# Substitutions in an antibody Fv directed at a head-tail connector protein

The target is a head-tail connector protein from Alphaproteobacteria, and the sequence used may represent a single domain of it. The binding site combines helical surfaces with neighbouring loops. The binder is an antibody Fv. All structures and outcomes are computed, so every change in binding is a prediction and not a measurement.

Target sequence: MTDLSALKLHLRLDADDTSEDTLLEAKLAAATAMARAYTGTSRTGPVRDEAILKIAAELYENREADAAPVEALRLLDPFRNWTFG

Starting Fv: VH: EVQLQESGPSLVKPSQTLSLTCSVTGDSVTSVMWSWIRKFPGNKLEYMGYIEDDGDTSYHPSLKSRISITRDTSKNQYYLQLNSVTTEDTATYYCARNLLDYWGQGTSVTVSS VL: DIVLTQSPATLSVTPGDSVSLSCRASQSVVYSLHWYQQKSHESPRLLIKYASMLESGIPSRFSGSGSGTDFTLSINSVETEDFGMYFCQQSLDDPRTFGGGTKLEIK

The predicted pose of the binder on its target:
């Protein structure tokens, strides 16, 4: 569950405060695209959802950071090998 | 280990259809997305398109009118079909898994009369 | 389409030299920039994903940096097996695109 409401909850932002909705949606879209490319799939699941929210939060909070959100991306490492089916 | 192997003709005449097969072992063609890339003379790479784990496809806009990527899950293969080829389609064709971490060996295709 | 411009086109070095290869994107790809090596008569090999994450099995003399539009691949103390073509590739937008390549050759 990686929608705007979930990202606001993850960031502990007021759900009724819409002042940053466009910015937050852009961060969530970028995080979703990164996770999709990292894993090669759009399949959802609780670990993938948590990774997407963490990536989006890092992109939102660290606007001046030059480092990729490596810790959040590595949560997706088990999904890179989908031989399980 | 994941392995990919391209197969198909090495010579195709202009206006014909180029058909290539990627045979995959060590992974399923439904597990992740699978891509076709080509390398032109002069070392230029083009990302032609991909088929997603759910079967949806994405194609380079310049190829969209004449490209098709399909798969056969029972054979664990996926395919490239490129219609109406010209000499400008002469290239080495690669199949590759997601984020391009595994590549086939490549197959050289010449389009010539 | 996001255009990736690599420079220089050719880089001539002696083994032991340290080098940097540039990739510039026409619009931000955030961190979704990956580096590949292709030696003569071989398929490309993934070196670095997401600007800076070294792929398993790649020597630590390779490193990557950058974000947004400006990216660098660095090779510390080039070895003879490092000569070949280097490509950057972005995965943020479709169509996914490659840079034009940098040829690393022996001086």
């Amino acid at each position: 569950m990686t929608d705007l409401s979930a990202l606001k909850l993850h960031l502990r932002l007021d759900a009724d405060d819409t002042s940053e909705d466009t910015l937050l949606e852009a961060k969530l879209a970028a995080a979703t695209a990164m996770a999709r490319a990292y894993t090669g799939t759009s399949r959802t699941g609780p670990v993938r959802d948590e990774a997407i929210l963490k990536i989006a939060a890092e992109l939102y909070e660290n606007r001046e950071a030059d480092a990729a959100p490596v810790e959040a991306l590595r949560l997706l490492d088990p999904f890179r090998n989908w031989t399980f089916g | 280990e994941v392995q990919l192997q391209e197969s198909g003709p090495s010579l195709v005449k202009p206006s014909q259809t180029l058909s290539l097969t990627c045979s995959v072992t060590g992974d399923s063609v439904t597990s992740v997305m699978w891509s076709w890339i080509r390398k032109f003379p002069g070392n230029k790479l083009e990302y032609m398109g991909y088929i997603e784990d759910d079967g949806d496809t994405s194609y380079h806009p310049s190829l969209k009118s004449r490209i098709s990527i399909t798969r056969d899950t029972s054979k664990n293969q996926y395919y490239l079909q490129l219609n109406s080829v010209t000499t400008e389609d002469t290239a080495t064709y690669y199949c590759a898994r997601n984020l391009l971490d595994y590549w086939g060996q490549g197959t050289s295709v010449t389009v010539s009369s | 389409d996001i255009v990736l411009t690599q420079s220089p086109a050719t880089l001539s070095v002696t083994p032991g030299d340290s080098v940097s290869l540039s990739c510039r994107a026409s619009q931000s790809v955030v961190y979704s920039l990956h580096w590949y090596q292709q030696k003569s008569h071989e398929s490309p090999r993934l070196l670095i994903k997401y600007a800076s994450m070294l792929e398993s099995g790649i020597p630590s003399r390779f490193s990557g940096s950058g974000s947004g539009t400006d990216f660098t691949l660095s090779i510390n103390s080039v070895e003879t097996e490092d000569f070949g073509m280097y490509f950057c590739q972005q995965s943020l937008d479709d169509p996914r695109t490659f840079g034009g390549g940098t040829k690393l050759e022996i001086k």

Binder residues carry the prefix H: for the heavy chain or L: for the light chain, and unprefixed residues belong to the target. Numbering is sequential along each chain and follows no antibody scheme.

In the starting complex, the heavy chain meets the helical residues Arg36 and Ala37, the loop from Gly40 to Arg43, and Arg80. The light chain covers Met34, Tyr38, Leu59, the loop from Ala65 to Pro69, and the helical residues Val70, Leu73 and Arg74. A script chooses the substitutions. Each design is built on and compared with the template, meaning the most favorable sequence up to that point.

## 1. H:L99I

H:L99I is evaluated for its effect on binding, and the prediction is strongly unfavorable. H:Leu99, in CDR-H3, only grazes Ala37. Isoleucine has the same size but branches closer to the backbone, which might disturb the loop in this template. The variant cannot be placed reliably on the target, so the cause remains uncertain. Leucine is retained.

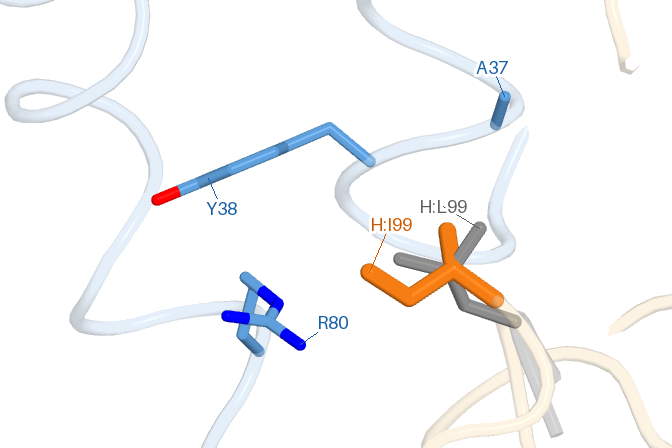
H:L99I is shown with Ala37, Tyr38 and Arg80, with the old side chain in gray, the new one in orange and target residues in blue. These views use one predicted model apiece and draw its polar contacts as dashes; the text follows the consensus of the predictions, so the two can differ.

## 2. L:Y50R

With L:Y50R introduced, predicted affinity falls sharply. L:Tyr50, in CDR-L2, hydrogen-bonds to the backbone of Met34 and Tyr38 and rests against both residues and Leu73. No dependable binding geometry emerges for the arginine variant. A flexible, charged side chain is probably a poor replacement for a phenolic ring on this largely nonpolar patch. The template is unchanged.

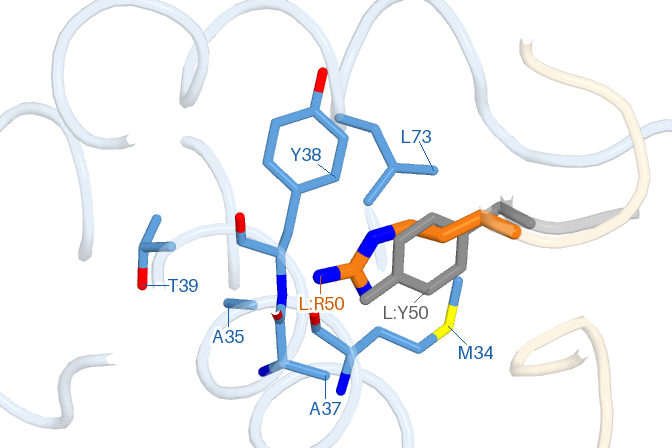
L:Y50R is shown near Met34, Tyr38 and Leu73, with the variant superimposed on the template's pose.

## 3. H:L99P

Following H:L99P, modelled binding is reduced. The marginal contact between H:Leu99 and Ala37 gives way to a complex whose arrangement is uncertain. Proline removes a backbone NH and restricts the chain, so a change in the shape of CDR-H3 is a possible cause. The substitution is discarded.

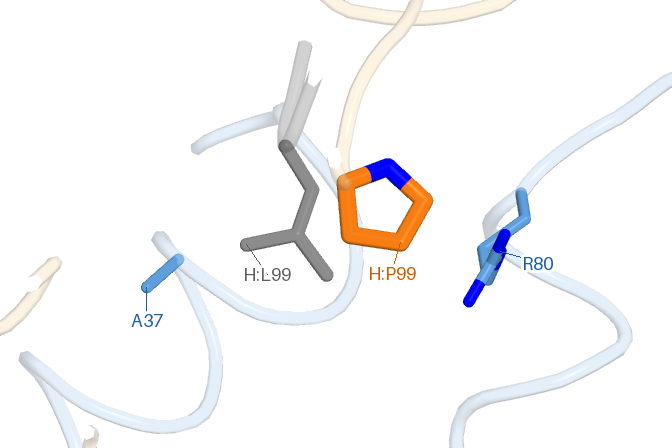
H:L99P is shown with Ala37 and Arg80.

## 4. H:S31P and H:R97L

Predicted affinity following H:S31P and H:R97L turns out much lower. In the template, H:Ser31 of CDR-H1 brushes Arg43 and Trp82, and H:Arg97 of CDR-H3 lies just within reach of Arg80. The double variant has no well-defined position on the target. Proline could constrain one loop and leucine could remove polar support from the other, but their effects cannot be separated. Neither is kept.

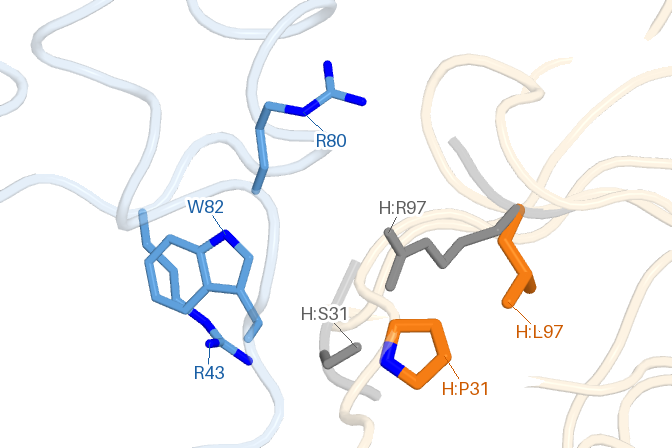
H:S31P and H:R97L are shown near Arg43, Arg80 and Trp82, with the variant overlaid on the template's pose.

## 5. H:L99H

H:L99H is assessed next, and the computed call is strongly unfavorable. A polar imidazole replaces the aliphatic side chain beside Ala37, and the model no longer settles on a binding mode. The position may prefer nonpolar character, although the faint original contact does not account for so large a loss. H:Leu99 stays.

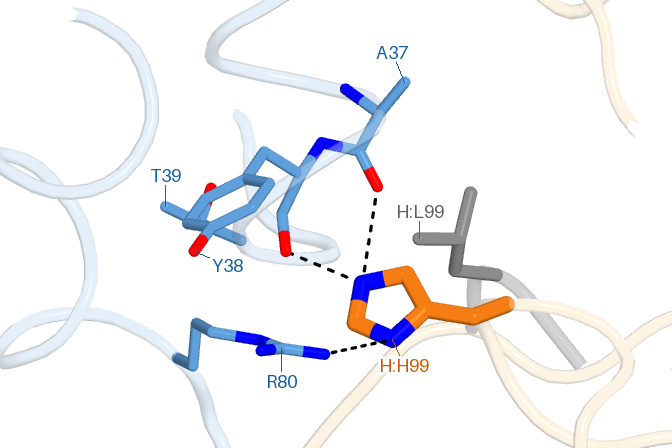
H:L99H is shown with Ala37, Tyr38, Thr39 and Arg80.

## 6. H:L100F

With H:L100F introduced, predicted affinity rises. Neither leucine nor phenylalanine at this CDR-H3 position makes a persistent contact with the target, so direct interactions do not explain the gain. The larger ring may improve packing within the Fv and thereby steady the loop. This design becomes the template.

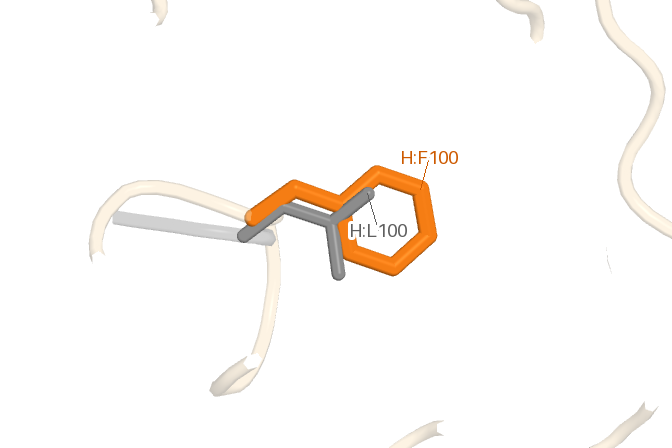
H:L100F is shown with no target residue close enough to be drawn.

## 7. H:N98Q

Following H:N98Q, binding is predicted to weaken. In the current template, H:Asn98 of CDR-H3 lies against Gly40 and hydrogen-bonds to its backbone. Glutamine keeps the packing but bonds to the backbone of Tyr38 instead. Its extra methylene appears to move the amide into a less suitable position, and the longer side chain may also cost more to immobilize. Asparagine is retained.

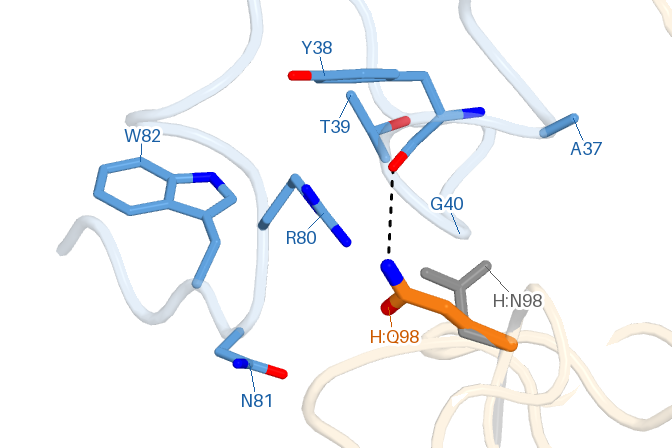
H:N98Q is shown with Ala37, Tyr38, Thr39 and Gly40.

## 8. L:Y50I

Computed affinity following L:Y50I turns out lower. Isoleucine preserves the contact with Leu73 but loses both the packing and the backbone hydrogen bonds that tyrosine makes with Met34 and Tyr38. Hydrophobicity alone thus seems insufficient, since the shorter side chain has neither the reach of the ring nor its hydroxyl. The template keeps L:Tyr50.

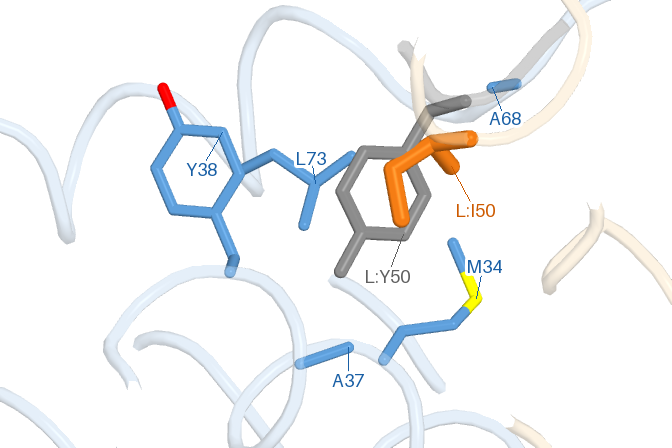
L:Y50I is shown with Met34, Tyr38 and Leu73.

## 9. H:L99W

H:L99W is evaluated for its effect on binding, and the prediction is unfavorable. Despite its size, tryptophan makes only the same glancing contact with Ala37 as leucine. The indole gains no useful target surface and may be awkward to accommodate in CDR-H3, though the contacts themselves reveal no penalty. It is not carried forward.

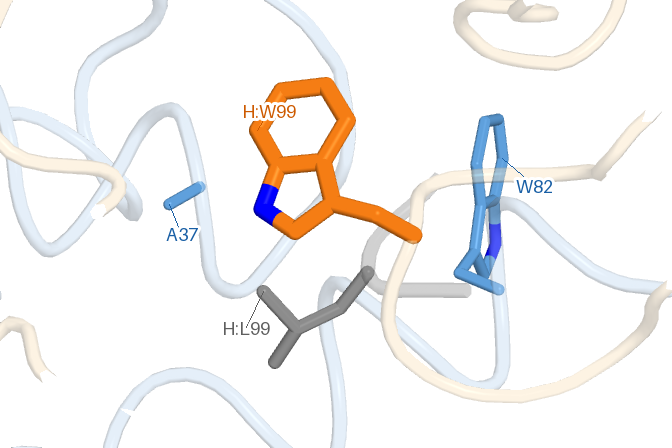
H:L99W is shown with Ala37 and Trp82.

## 10. L:Y31F and L:S91G

With L:Y31F and L:S91G introduced, modelled affinity drops steeply. L:Tyr31, in CDR-L1, contacts Met34, Leu59, Ala67, Ala68 and Pro69 and hydrogen-bonds to the backbone of Ala65 and Ala67. L:Ser91, in CDR-L3, only skims Ala37. The pair removes a hydroxyl from each loop and makes CDR-L3 more flexible, and the resulting complex is poorly defined. This design alone cannot assign the loss to either substitution, and the pair is rejected.

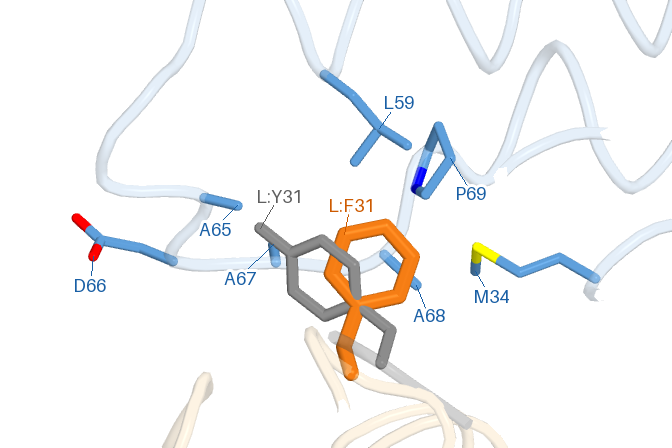
The L:Y31F substitution is shown with Met34, Leu59 and the loop from Ala65 to Pro69.

## 11. L:Y31F

Following L:Y31F alone, predicted binding is enhanced. Phenylalanine gives up the hydrogen bonds to Ala65 and Ala67 and the contact with Met34. It still lies against Leu59, Ala67, Ala68 and Pro69, and it also meets Asp66. This mostly nonpolar surface appears to value the ring more than the hydroxyl, whose hydrogen bonds may not repay the cost of shedding water.

Because design 10 uses the same template, its loss points to L:S91G, at least in combination with L:Phe31. L:Y31F joins H:L100F in the template.

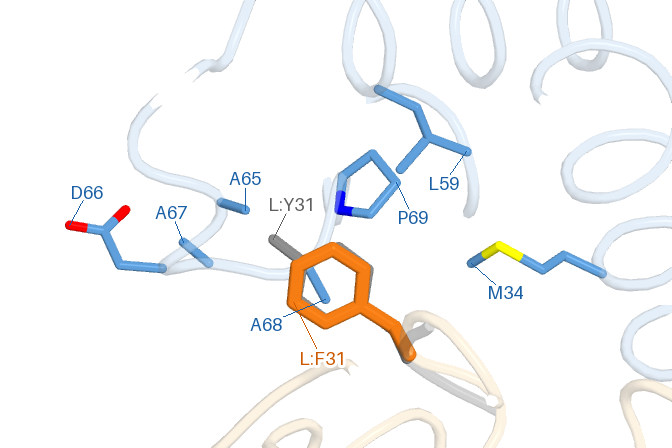
L:Y31F is shown with Leu59, Ala65, Asp66, Ala67, Ala68 and Pro69.

## 12. L:Y50W

Predicted affinity following L:Y50W turns out far lower. Tryptophan maintains packing with Met34, Tyr38 and Leu73 and extends it to Ala37, but the backbone hydrogen bonds to Met34 and Tyr38 disappear. Together with the arginine and isoleucine variants, this suggests that the site favors the particular shape and hydroxyl placement of tyrosine. The penalty exceeds that for isoleucine, which lacks the same bonds, so the bulk of the indole may also contribute. L:Tyr50 remains.

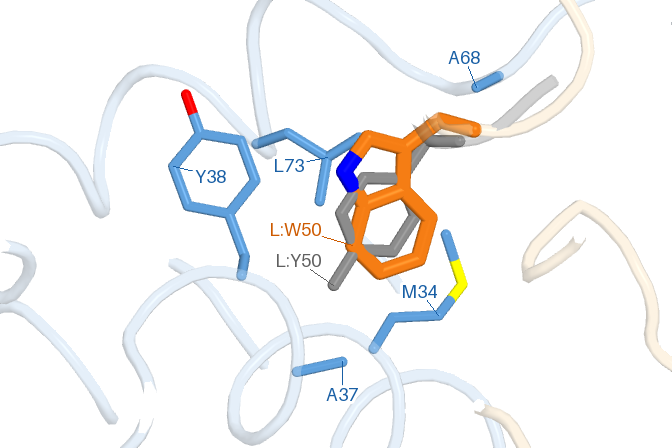
L:Y50W is shown with Met34, Ala37, Tyr38 and Leu73.

## 13. L:F31T and L:D94Y

L:F31T and L:D94Y are assessed together, and the computed call is strongly unfavorable. L:Phe31 covers Leu59 and the stretch from Asp66 to Pro69, while L:Asp94 of CDR-L3 sits at the fringe of Arg36. The variant yields no trustworthy model of the complex. Threonine is probably too small to replace the ring, and tyrosine removes a negative charge near an arginine, so either could be responsible. Both are discarded.

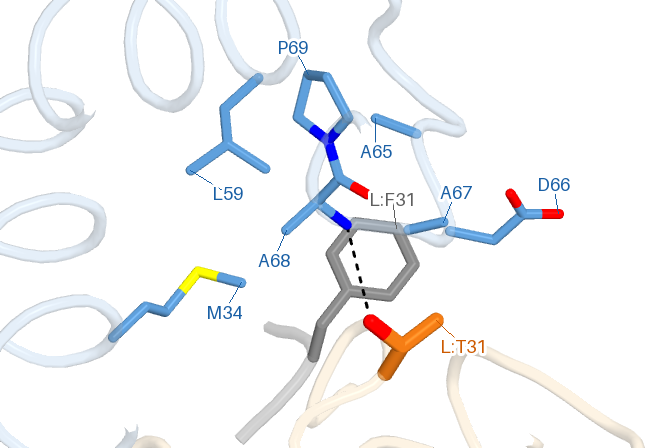
The L:F31T substitution is shown with Leu59 and the loop from Ala65 to Pro69.

## 14. H:E52K

With H:E52K introduced, predicted affinity falls markedly. H:Glu52, in CDR-H2, forms a salt bridge with Arg36, whereas lysine makes no lasting contact with the target. The reversal removes an attraction and brings positive charge toward an arginine that already has L:Arg96 nearby, which plausibly explains the size of the loss. Glutamate is retained.

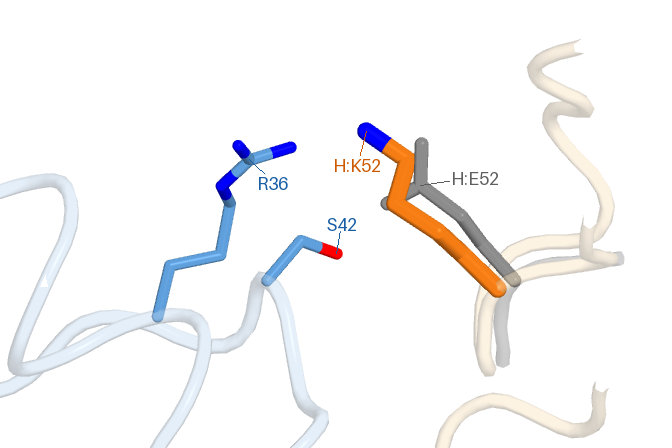
H:E52K is shown with Arg36 and Ser42.

## 15. H:M33F and H:L99I

Following H:M33F and H:L99I, modelled binding is enhanced. H:Met33, in CDR-H1, rests on Gly40 and shares a backbone-to-backbone hydrogen bond with it. Phenylalanine preserves both interactions and spreads onto Arg36 and Thr41. A flat ring is well suited to the surface left open by a glycine. H:Ile99 now sits properly against Ala37, which leucine only grazes.

H:L99I alone is strongly unfavorable in design 1, so its effect seems to depend on context. However, the template has since acquired H:L100F and L:Y31F, and H:M33F is not tested alone, so the gain can be credited only to the pair. Both enter the template.

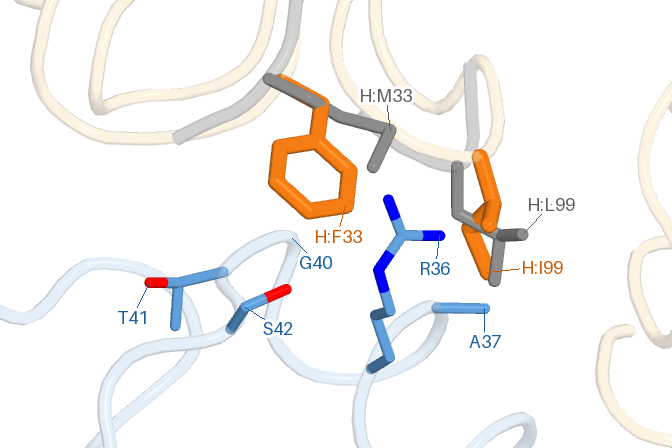
H:M33F and H:L99I are shown with Arg36, Ala37, Gly40 and Thr41.

## 16. H:D101G

Computed affinity following H:D101G turns out higher. H:Asp101, in CDR-H3, forms a salt bridge with Arg80, and glycine has no stable target contact. The surrounding interface compensates: L:Glu55 now pairs with Arg80, and H:Arg97 loses its close approach to that like charge and packs against Phe84. H:Phe100 gains contact with Ala37, while H:Asn98 loses its packing on Gly40. Glycine may allow the loop to resettle while Arg80 finds another acidic partner. The substitution is kept.

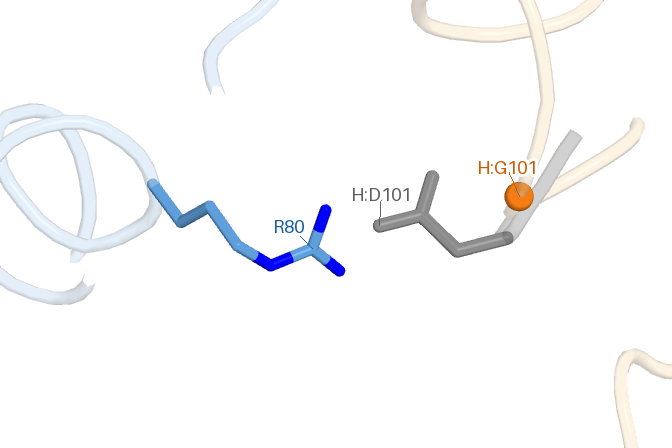
H:D101G is shown with Arg80.

## The final design

Design 16 is the best overall and carries H:M33F, H:L99I, H:L100F, H:D101G and L:Y31F. It is predicted to bind far better than the starting Fv, and its interface is modelled with confidence.

Final Fv: VH: EVQLQESGPSLVKPSQTLSLTCSVTGDSVTSVFWSWIRKFPGNKLEYMGYIEDDGDTSYHPSLKSRISITRDTSKNQYYLQLNSVTTEDTATYYCARNIFGYWGQGTSVTVSS VL: DIVLTQSPATLSVTPGDSVSLSCRASQSVVFSLHWYQQKSHESPRLLIKYASMLESGIPSRFSGSGSGTDFTLSINSVETEDFGMYFCQQSLDDPRTFGGGTKLEIK

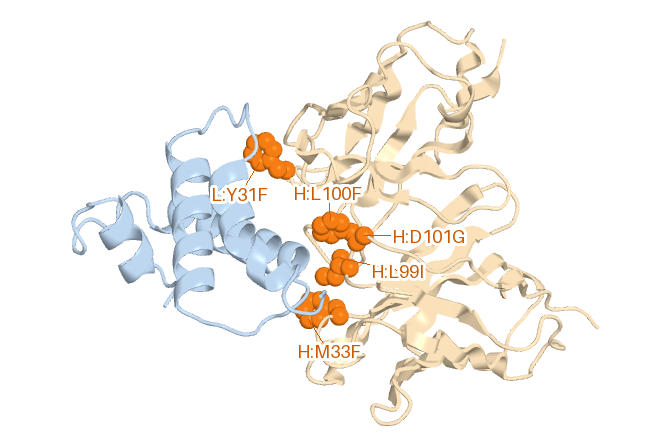
The whole final complex is shown with the target in pale blue, the binder in pale orange and the side chains that differ from the start as orange spheres.

## What the target wants from a binder

The predictions favor aromatic rings matched to their local surfaces. L:Tyr50 suits the patch formed by Met34, Tyr38 and Leu73, where it supplies both packing and hydrogen bonds to the backbone. Phenylalanine is preferred to tyrosine at L:31, against Leu59 and the loop from Ala65 to Pro69. H:Phe33 covers Arg36, Gly40 and Thr41, and H:Ile99 meets Ala37, although these are supported only as a pair. H:Phe100 is favored even before it reaches the target, and in the final model it contacts Ala37 and Tyr38.

The target's arginines are best met by acidic side chains in these models. H:Glu52 pairs with Arg36, H:Asp53 with Arg43 and L:Glu55 with Arg80, though only H:Glu52 is tested by substitution. With L:Glu55 available, glycine is preferred to aspartate at H:101. The short amide of H:Asn98 is favored for bonding to the target backbone, at Ala37 in the final complex.

The predictions argue against a positive charge at H:52, glutamine at H:98, and arginine, isoleucine or tryptophan at L:50. They also disfavor glycine at L:91 alongside L:Phe31, and proline, histidine or tryptophan at H:99. Even isoleucine at H:99 is disfavored in the starting background, so positions with little target contact should not be assumed free to vary.